A nanobody against a STAS-like domain from Methylovulum psychrotolerans

The surface this nanobody covers on its target, a STAS-like domain-containing protein from Methylovulum psychrotolerans, consists of two helical stretches, a strand and an adjoining loop. The helices offer mostly hydrophobic side chains, with polar and charged groups around the margins. All the structures and binding outcomes here are computed predictions, with no affinity measurements behind them.

The target sequence is: MNDTNSEFFYAGGSDLASRVSARDLRGQVEQAVMQGKRAVIELSNVISMSESYADELFAVLVAHYGLEWFANNIQLRHQSPHAPHVLLSIATAIRRRLENQDSHEVKATIDGLIAAKKYANAHPVHPQ

The starting nanobody is: EVQLVESGGGLVQAGGSLRLSCVASGITISKTLMAWYRQPPGNERDWVATIDGDDITYADSVKGRFTVSRDNAKNTLYLQMNSLEPEDTATYYCWDFFRNIWGQGTLVTVSS

Folding the sequences together gives this model.
Amino acid sequence: MNDTNSEFFYAGGSDLASRVSARDLRGQVEQAVMQGKRAVIELSNVISMSESYADELFAVLVAHYGLEWFANNIQLRHQSPHAPHVLLSIATAIRRRLENQDSHEVKATIDGLIAAKKYANAHPVHPQ
Amino acid sequence: EVQLVESGGGLVQAGGSLRLSCVASGITISKTLMAWYRQPPGNERDWVATIDGDDITYADSVKGRFTVSRDNAKNTLYLQMNSLEPEDTATYYCWDFFRNIWGQGTLVTVSS
């Protein structure tokens, strides 16, 4: 184990398309971060990811908590020949949500910092 | 406003070396996932390398010849390209994952 303060998450297959599965996994990721852990999402087994899956799992997190929260609490594992395409799908979904919610970006960032601070009892959250 | 500006491209003979720079503004590159891509003439963009914190990964075609590094004080990402081959001819782009922002690119031409 390379990181004892982390919780590892694996998607349920190599071709990810179900919003229901994405939503369920997002809930587990949110709970881990609420407990003060860094969520490590393993993508090395993933060959393809639909826009709807990328949106529901990753872009919703950014819309709710902001980019700084995402960067601080989510680690993506992406060593595979397919990872560049998967990362582009995620980045595209994130950008689309931020462009559609430009007036709410500040609110989402503030809400994310508040949530992270509530779960960091003994250590300061790195607000940004 | 987030901007990425590549530089350092040019004409080089096969076997030669070049160092590309990507200067970032509006983001802190030490906290982001970034990548180098390249677009050969008339082709799609191909992934070259990704840097995420201390983790750096390379495409098989460049592994051992290209090295990614960064200077956090200058907010600059580098691509050191050694043992260049004509197949490395392309416009090279840096990319920021979180905002999905691309630079304008810098042309590298490798002649035999």
């Amino acid at each position: 184990m390379n990181d004892t303060n982390s919780e590892f998450f694996y998607a349920g297959g190599s071709d990810l398309a179900s919003r229901v599965s994405a939503r369920d996994l997002r809930g587990q990721v949110e709970q881990a971060v609420m407990q003060g852990k860094r969520a490590v999402i393993e993508l090395s087994n993933v060959i393809s990811m639909s826009e709807s899956y990328a949106d529901e799992l990753f872009a919703v997190l950014v819309a709710h908590y902001g980019l700084e929260w995402f960067a601080n609490n989510i680690q993506l594992r992406h060593q595979s020949p397919h990872a560049p395409h998967v990362l582009l799908s995620i980045a595209t979904a994130i950008r689309r949500r931020l462009e559609n919610q430009d007036s709410h970006e500040v609110k989402a960032t503030i809400d994310g910092l508040i949530a992270a601070k509530k779960y960091a009892n003994a250590h300061p959250v790195h607000p940004q | 406003e987030v901007q990425l500006v590549e530089s350092g491209g040019g004409l080089v003979q096969a076997g030669g070396s070049l160092r590309l720079s990507c200067v970032a503004s509006g983001i802190t590159i030490s906290k982001t996932l970034m990548a180098w891509y390249r677009q050969p003439p008339g082709n799609e963009r191909d992934w070259v390398a990704t840097i995420d914190g201390d983790d750096i990964t390379y495409a098989d075609s460049v592994k051992g010849r290209f090295t990614v590094s960064r200077d956090n004080a200058k907010n600059t990402l580098y691509l050191q390209m050694n043992s260049l081959e004509p197949e490395d001819t392309a416009t090279y782009y840096c990319w920021d994952f979180f905002r999905n922002i691309w630079g304008q690119g810098t042309l590298v031409t490798v002649s035999s």

Numbering runs sequentially along each chain rather than by an antibody convention, and substitutions are always in the binder. At the outset, the binder's CDR3, from W95 to N100, lies across the target's helices, while CDR1 and CDR2 meet the loop bearing target H78 and Q79. Each variant is built on the running best and compared with it.

The first variant combines D52T and R99L. In CDR2, D52 hydrogen-bonds to target H78, and in CDR3, R99 rests against target L67. Computed binding goes down sharply, and no reliable complex emerges. Threonine may be a poor replacement for the carboxylate beside the histidine, but the two substitutions cannot be judged separately.

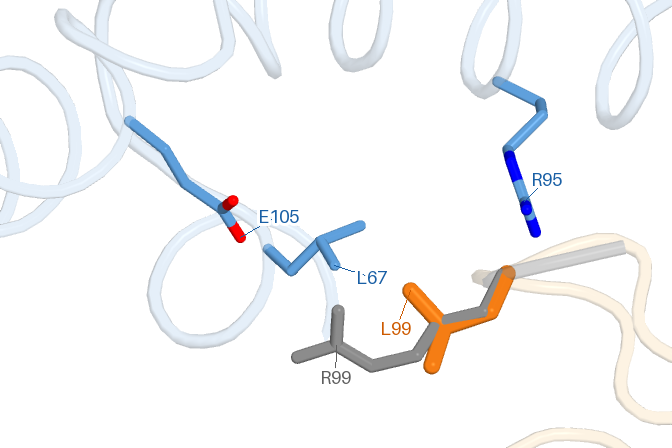
R99L, overlaid on the earlier pose near target L67, R95 and E105, with the old side chain gray, the new one orange and target residues blue. Throughout, dashed lines are the polar contacts of just the one model drawn; the text follows the consensus of the predictions, so the two can differ.

N100E alters a CDR3 asparagine that lies against target A91 and R95. The modelled interface deteriorates. The glutamate keeps those contacts and adds both a salt bridge and a backbone hydrogen bond to R95, so the contacts alone do not explain the loss. Perhaps the longer, more flexible side chain costs more to hold in place than it returns.

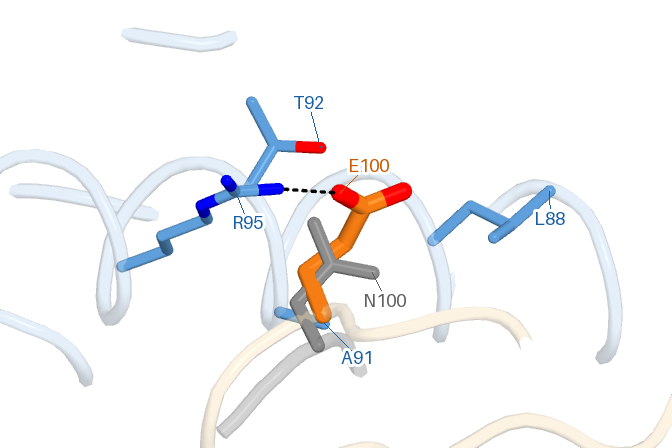
N100E beside target L88, A91, T92 and R95.

In CDR1, L33V shortens a leucine that sits against target H78 and L87. The substitution is predicted to be tolerated, and the starting design stays the running best. Valine only grazes L87, which suggests that the leucine's packing contributes modestly.

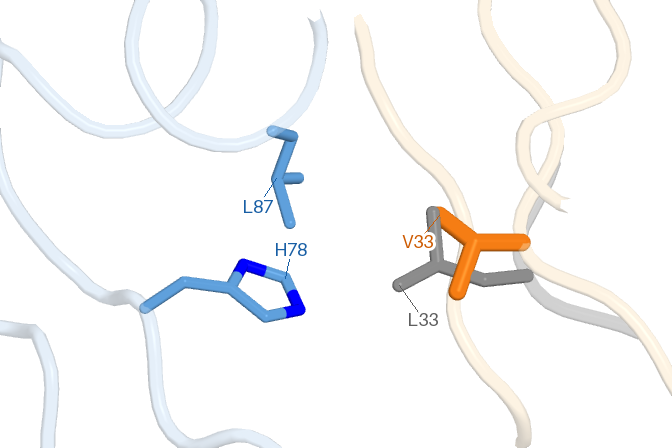
L33V with target H78 and L87.

L33E puts an acid in place of the same leucine, next to target H78 and L87. Predicted affinity falls steeply, leaving no credible binding mode. Since valine is acceptable, lost packing is an unlikely explanation; the cost of burying a charge beside L87 is more plausible.

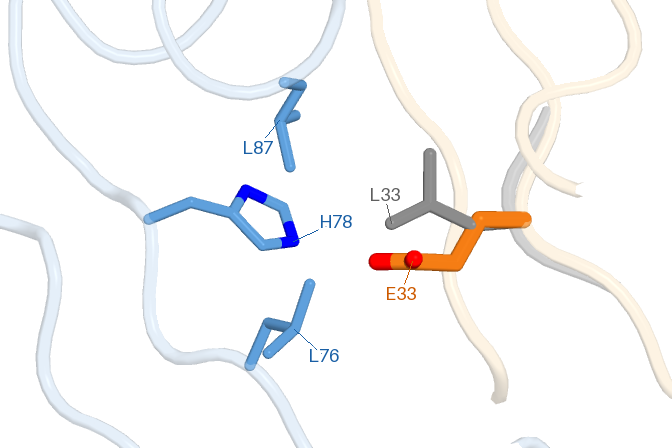
L33E, overlaid on the earlier pose, with target L76, H78 and L87.

Next, T57Y is paired with F97L. T57 in CDR2 touches target Q79, while F97 in CDR3 nestles among target L76, L87, I90 and A91. The result is a large predicted loss, with no dependable placement of the binder. Leucine may underfill that hydrophobic hollow, or tyrosine may crowd the loop.

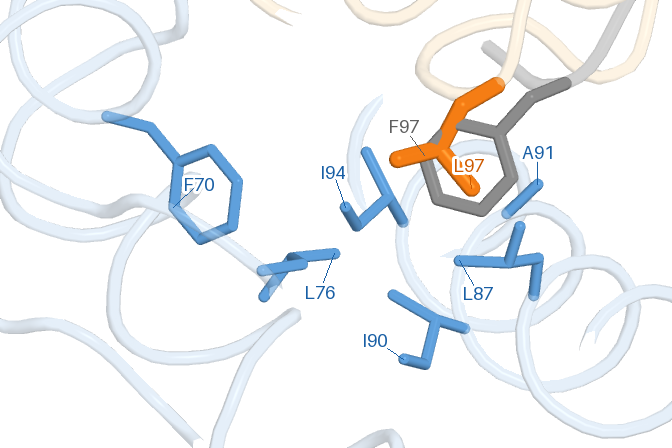
F97L among target F70, L76, L87, I90, A91 and I94.

Another variant makes D55Q, at a CDR2 residue that just brushes target Q75, and F97W, in the hollow formed by target L76, L87, I90 and A91. Together they are predicted to be severely damaging, and the complex becomes uncertain. The bulkier indole is the natural suspect, given how little D55 touches, though it is not isolated.

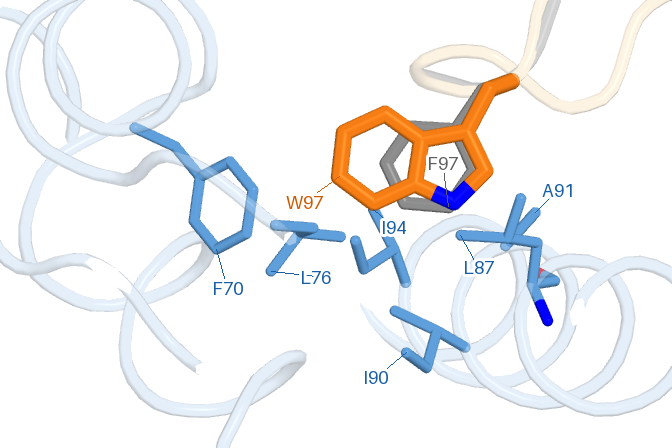
F97W, overlaid on the earlier pose, among target F70, L76, L87, I90, A91 and I94.

D52L and I101Y replace the aspartate bonded to target H78 and a CDR3 isoleucine that only skims target R95. Computed binding drops a long way, with no convincing pose. Leucine cannot make the hydrogen bond, a likely cost, although the tyrosine could also be responsible.

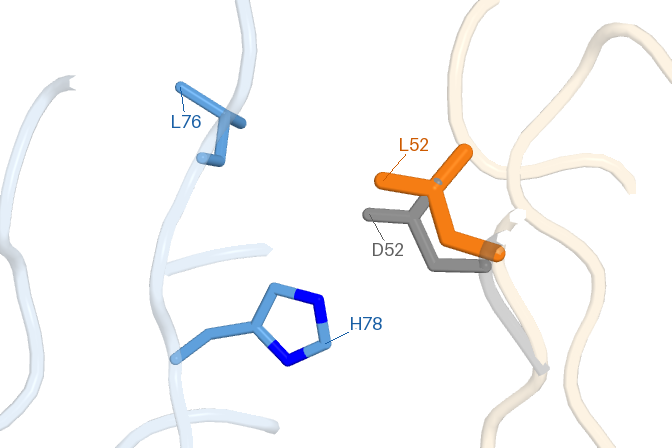
D52L, overlaid on the earlier pose, near target L76 and H78.

F97K, on its own, exchanges the ring held by target L76, L87, I90 and A91 for a flexible, charged chain. The modelled interface deteriorates badly and no longer takes a trustworthy shape. This loss belongs to position 97, presumably because a nonpolar hollow offers nothing to compensate a buried ammonium group.

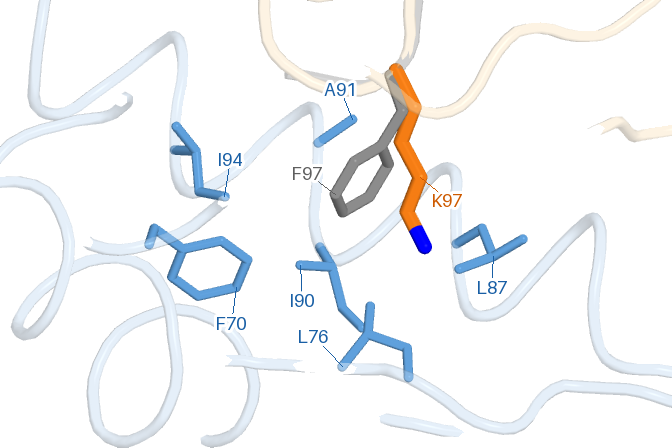
F97K, overlaid on the earlier pose, among target F70, L76, L87, I90, A91 and I94.

R99N and N100S shorten adjacent CDR3 residues, the first touching target L67 and the second target A91 and R95. Predicted affinity falls heavily, and the binder cannot be placed with confidence. Small polar side chains may cover this edge poorly or change the loop's conformation.

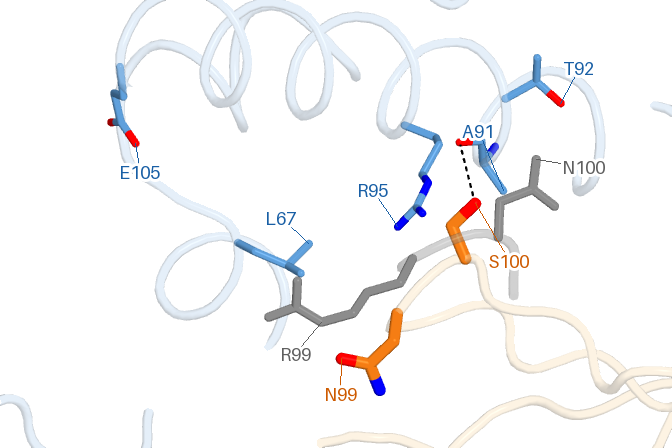
R99N and N100S near target L67, A91, T92, R95 and E105.

R99Y swaps the arginine on target L67 for an aromatic residue. Computed binding is essentially unchanged, so the running best stands. Tyrosine also leans on L67, suggesting that this contact relies on nonpolar surface and does not require a positive charge.

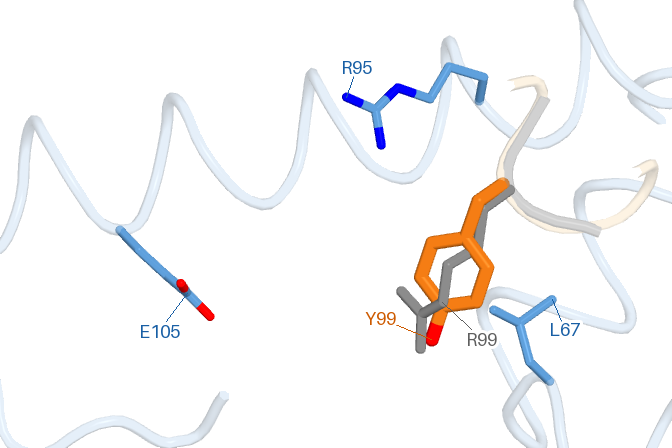
R99Y with target L67, R95 and E105.

N100D turns the amide beside target A91 and R95 into a carboxylate of nearly the same shape. It is predicted to be advantageous and becomes the running best. Aspartate retains both contacts and forms a salt bridge with R95. Glutamate also makes that bridge yet loses ground, so the benefit probably comes from carrying the charge on a short side chain.

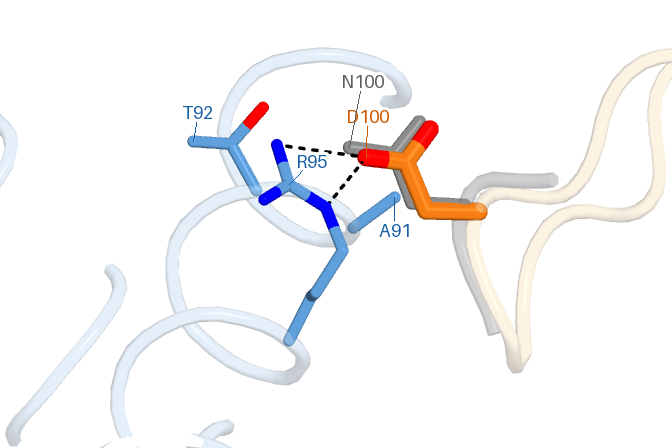
N100D beside target A91, T92 and R95.

T50N is then combined with D100N. T50 in CDR2 lightly touches target H78 and L87, and D100 contacts target A91 and pairs with R95. The modelled interface deteriorates markedly. N50 remains on the fringe, and the salt bridge gives way to backbone hydrogen bonds from binder residues 99 and 100 to R95. Undoing the helpful aspartate probably explains part of this, and a more polar residue near L87 may add to it.

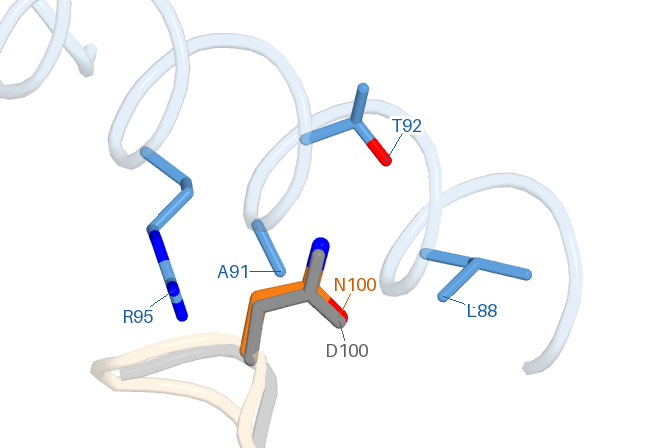
D100N beside target L88, A91, T92 and R95.

L33F and R99K come together, changing the leucine against target H78 and L87 and the arginine against target L67. There is a large predicted gain, and both are carried forward with D100. The new side chains keep their predecessors' partners, but CDR1 engages more widely: binder I29 reaches target L67, and binder S30 hydrogen-bonds to target E68 through backbone and side chain. Binder F97 meanwhile leaves target L76. The pair seems to let the loops settle differently, though neither substitution can take the credit alone.

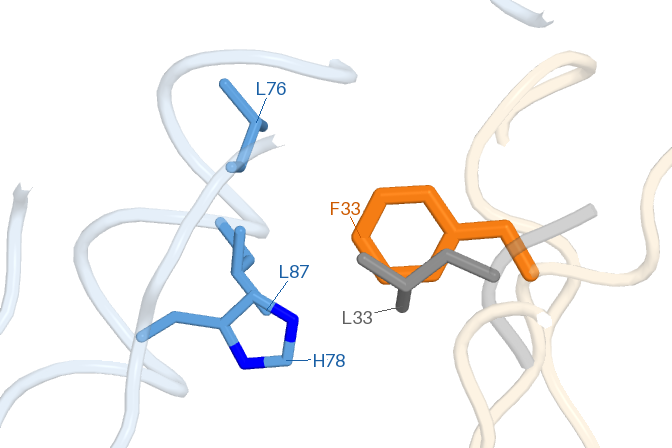
L33F with target L76, H78 and L87.

K99R restores arginine where the lysine lies on target L67, keeping F33 and D100. Predicted affinity plunges, and no reliable pose remains. Lysine therefore matters in this background. Arginine is workable alongside L33, so its broader head may specifically conflict with the arrangement adopted with F33, although the contacts do not show how.

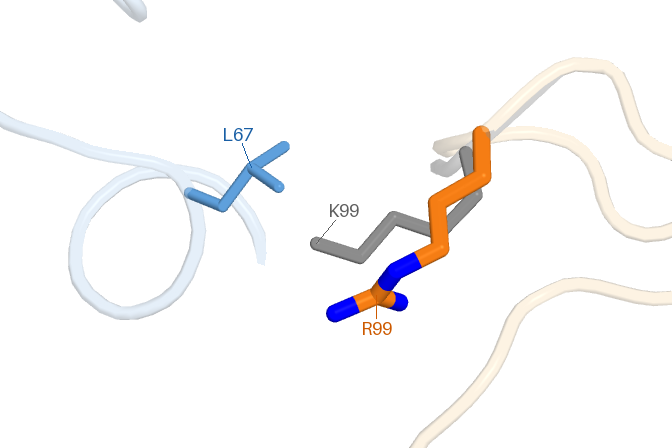
K99R next to target L67.

F97I and D100V introduce two branched aliphatic residues. In the running best, F97 is surrounded by target F70, L87, I90, A91 and I94, and D100 lies against target A91 and R95. The pair is predicted to be highly damaging, with no well-defined complex. Isoleucine may fill the hollow poorly, and valine offers no charge to complement R95.

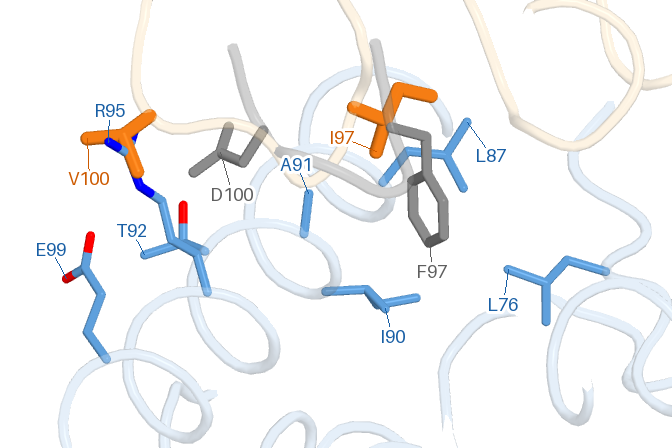
F97I and D100V, overlaid on the earlier pose, near target L76, L87, I90, A91, T92, R95 and E99.

W95F shrinks the CDR3 tryptophan that covers target L87, L88 and A91. Computed binding goes down substantially. The phenylalanine finds no stable contact and the binder shifts, losing the grip of I29 and S30 on target L67 and E68. Binder T50 now presses on target L87 and binder D55 forms a salt bridge with target R77, without making up the deficit. The full indole seems necessary to seat the binder on this helix.

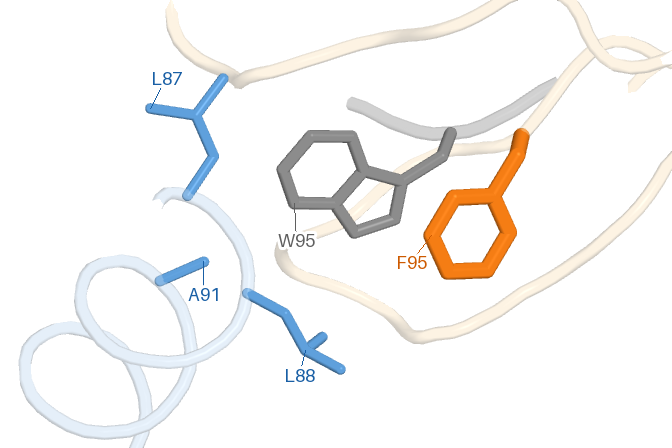
W95F with target L87, L88 and A91.

F97L and F98L replace neighbouring CDR3 rings, F97 in its hydrophobic hollow and F98 against target L67, F70 and A71. A large predicted loss follows. L97 retains only target L87 and A91, while L98 touches target L67, A91 and I94, so neither reaches F70. The binder moves, bringing its T50 onto target H78 but releasing I29 and S30. Hydrophobicity alone appears insufficient without the size and shape of at least one of these rings.

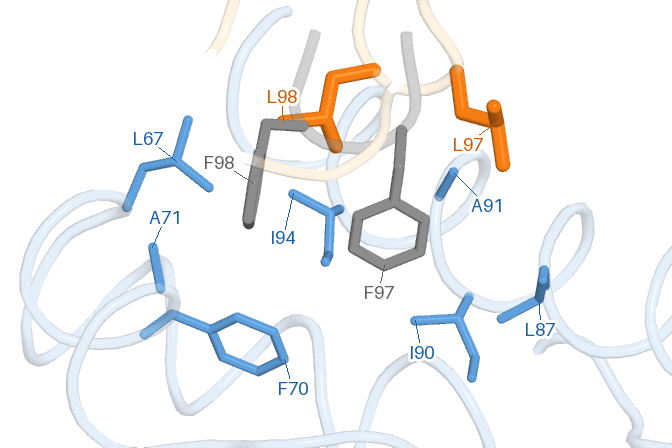
F97L and F98L among target L67, F70, A71, L87, I90, A91 and I94.

D52N neutralizes the aspartate that now hydrogen-bonds to both target Q75 and H78. Predicted affinity falls drastically, and the binding mode becomes unresolved. Because the shape hardly changes, the charge or the paired acceptor oxygens probably matter, consistent with the earlier losses involving threonine and leucine here.

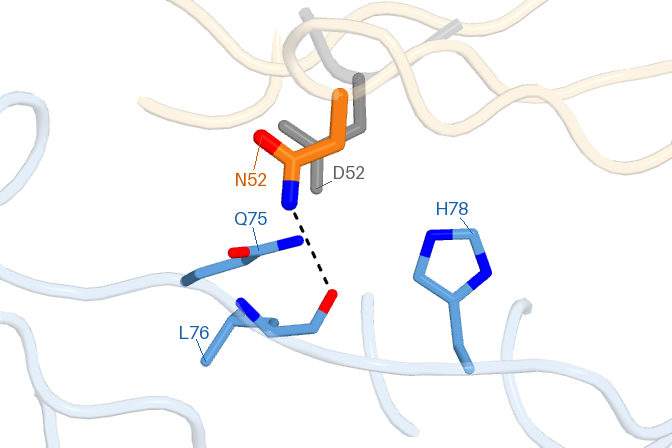
D52N near target Q75, L76 and H78.

F33Y adds a hydroxyl to the ring against target H78 and L87, and D55E lengthens the acid that grazes target Q75. The modelled interface deteriorates considerably. Y33 leaves L87, lies against target L76 and H78 and hydrogen-bonds to the L76 backbone, while E55 bonds to target Q79. Binder I29 and S30 lose their contacts. Either new bond could be drawing the binder away from a better seating.

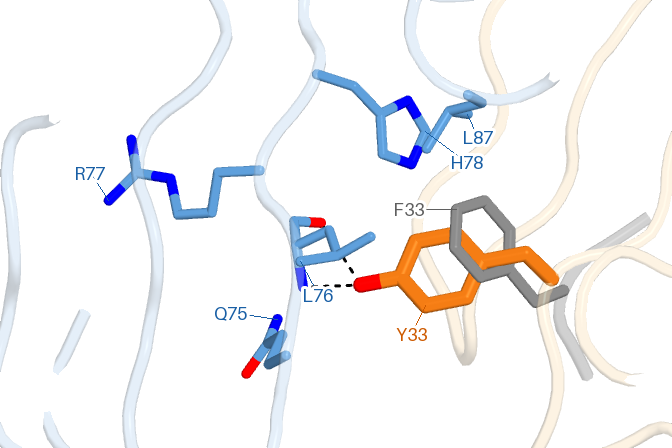
F33Y with target Q75, L76, R77, H78 and L87.

The best design overall carries L33F, R99K and N100D, a large predicted gain over the start, with a confidently modelled interface.

Its sequence is: EVQLVESGGGLVQAGGSLRLSCVASGITISKTFMAWYRQPPGNERDWVATIDGDDITYADSVKGRFTVSRDNAKNTLYLQMNSLEPEDTATYYCWDFFKDIWGQGTLVTVSS

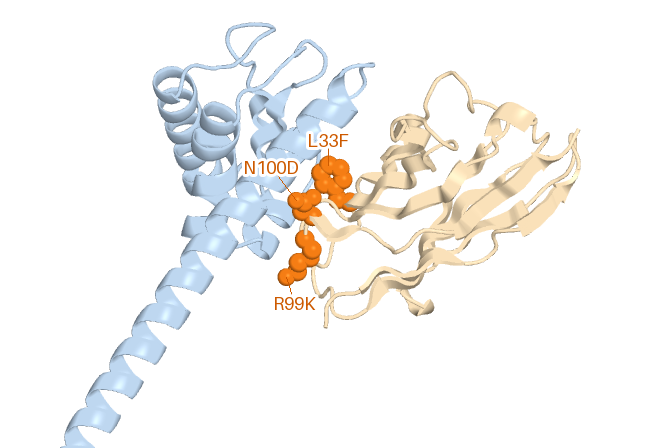
The final complex, with the target pale blue, the binder pale orange and the side chains that differ from the start as orange spheres.

For this target, the predictions favor an aromatic CDR3 core: binder W95 over target L87, L88 and A91, F97 in the hollow between target F70 and the helix bearing I90 and I94, and F98 by target L67 and A71. Around it they favor short acids, D52 facing target Q75 and H78 and D100 beside target R95. They also favor nonpolar F33 combined with K99, a pairing that accompanies the extra CDR1 contacts with target L67 and E68.

The modelled results argue against charge at binder positions 33 and 97, smaller residues in the aromatic core, neutralizing D52, lengthening D100 and putting arginine at 99 alongside F33. An added hydrogen bond or salt bridge is no guarantee of better predicted binding, especially when the hydrophobic packing or the CDR1 contacts are lost along the way.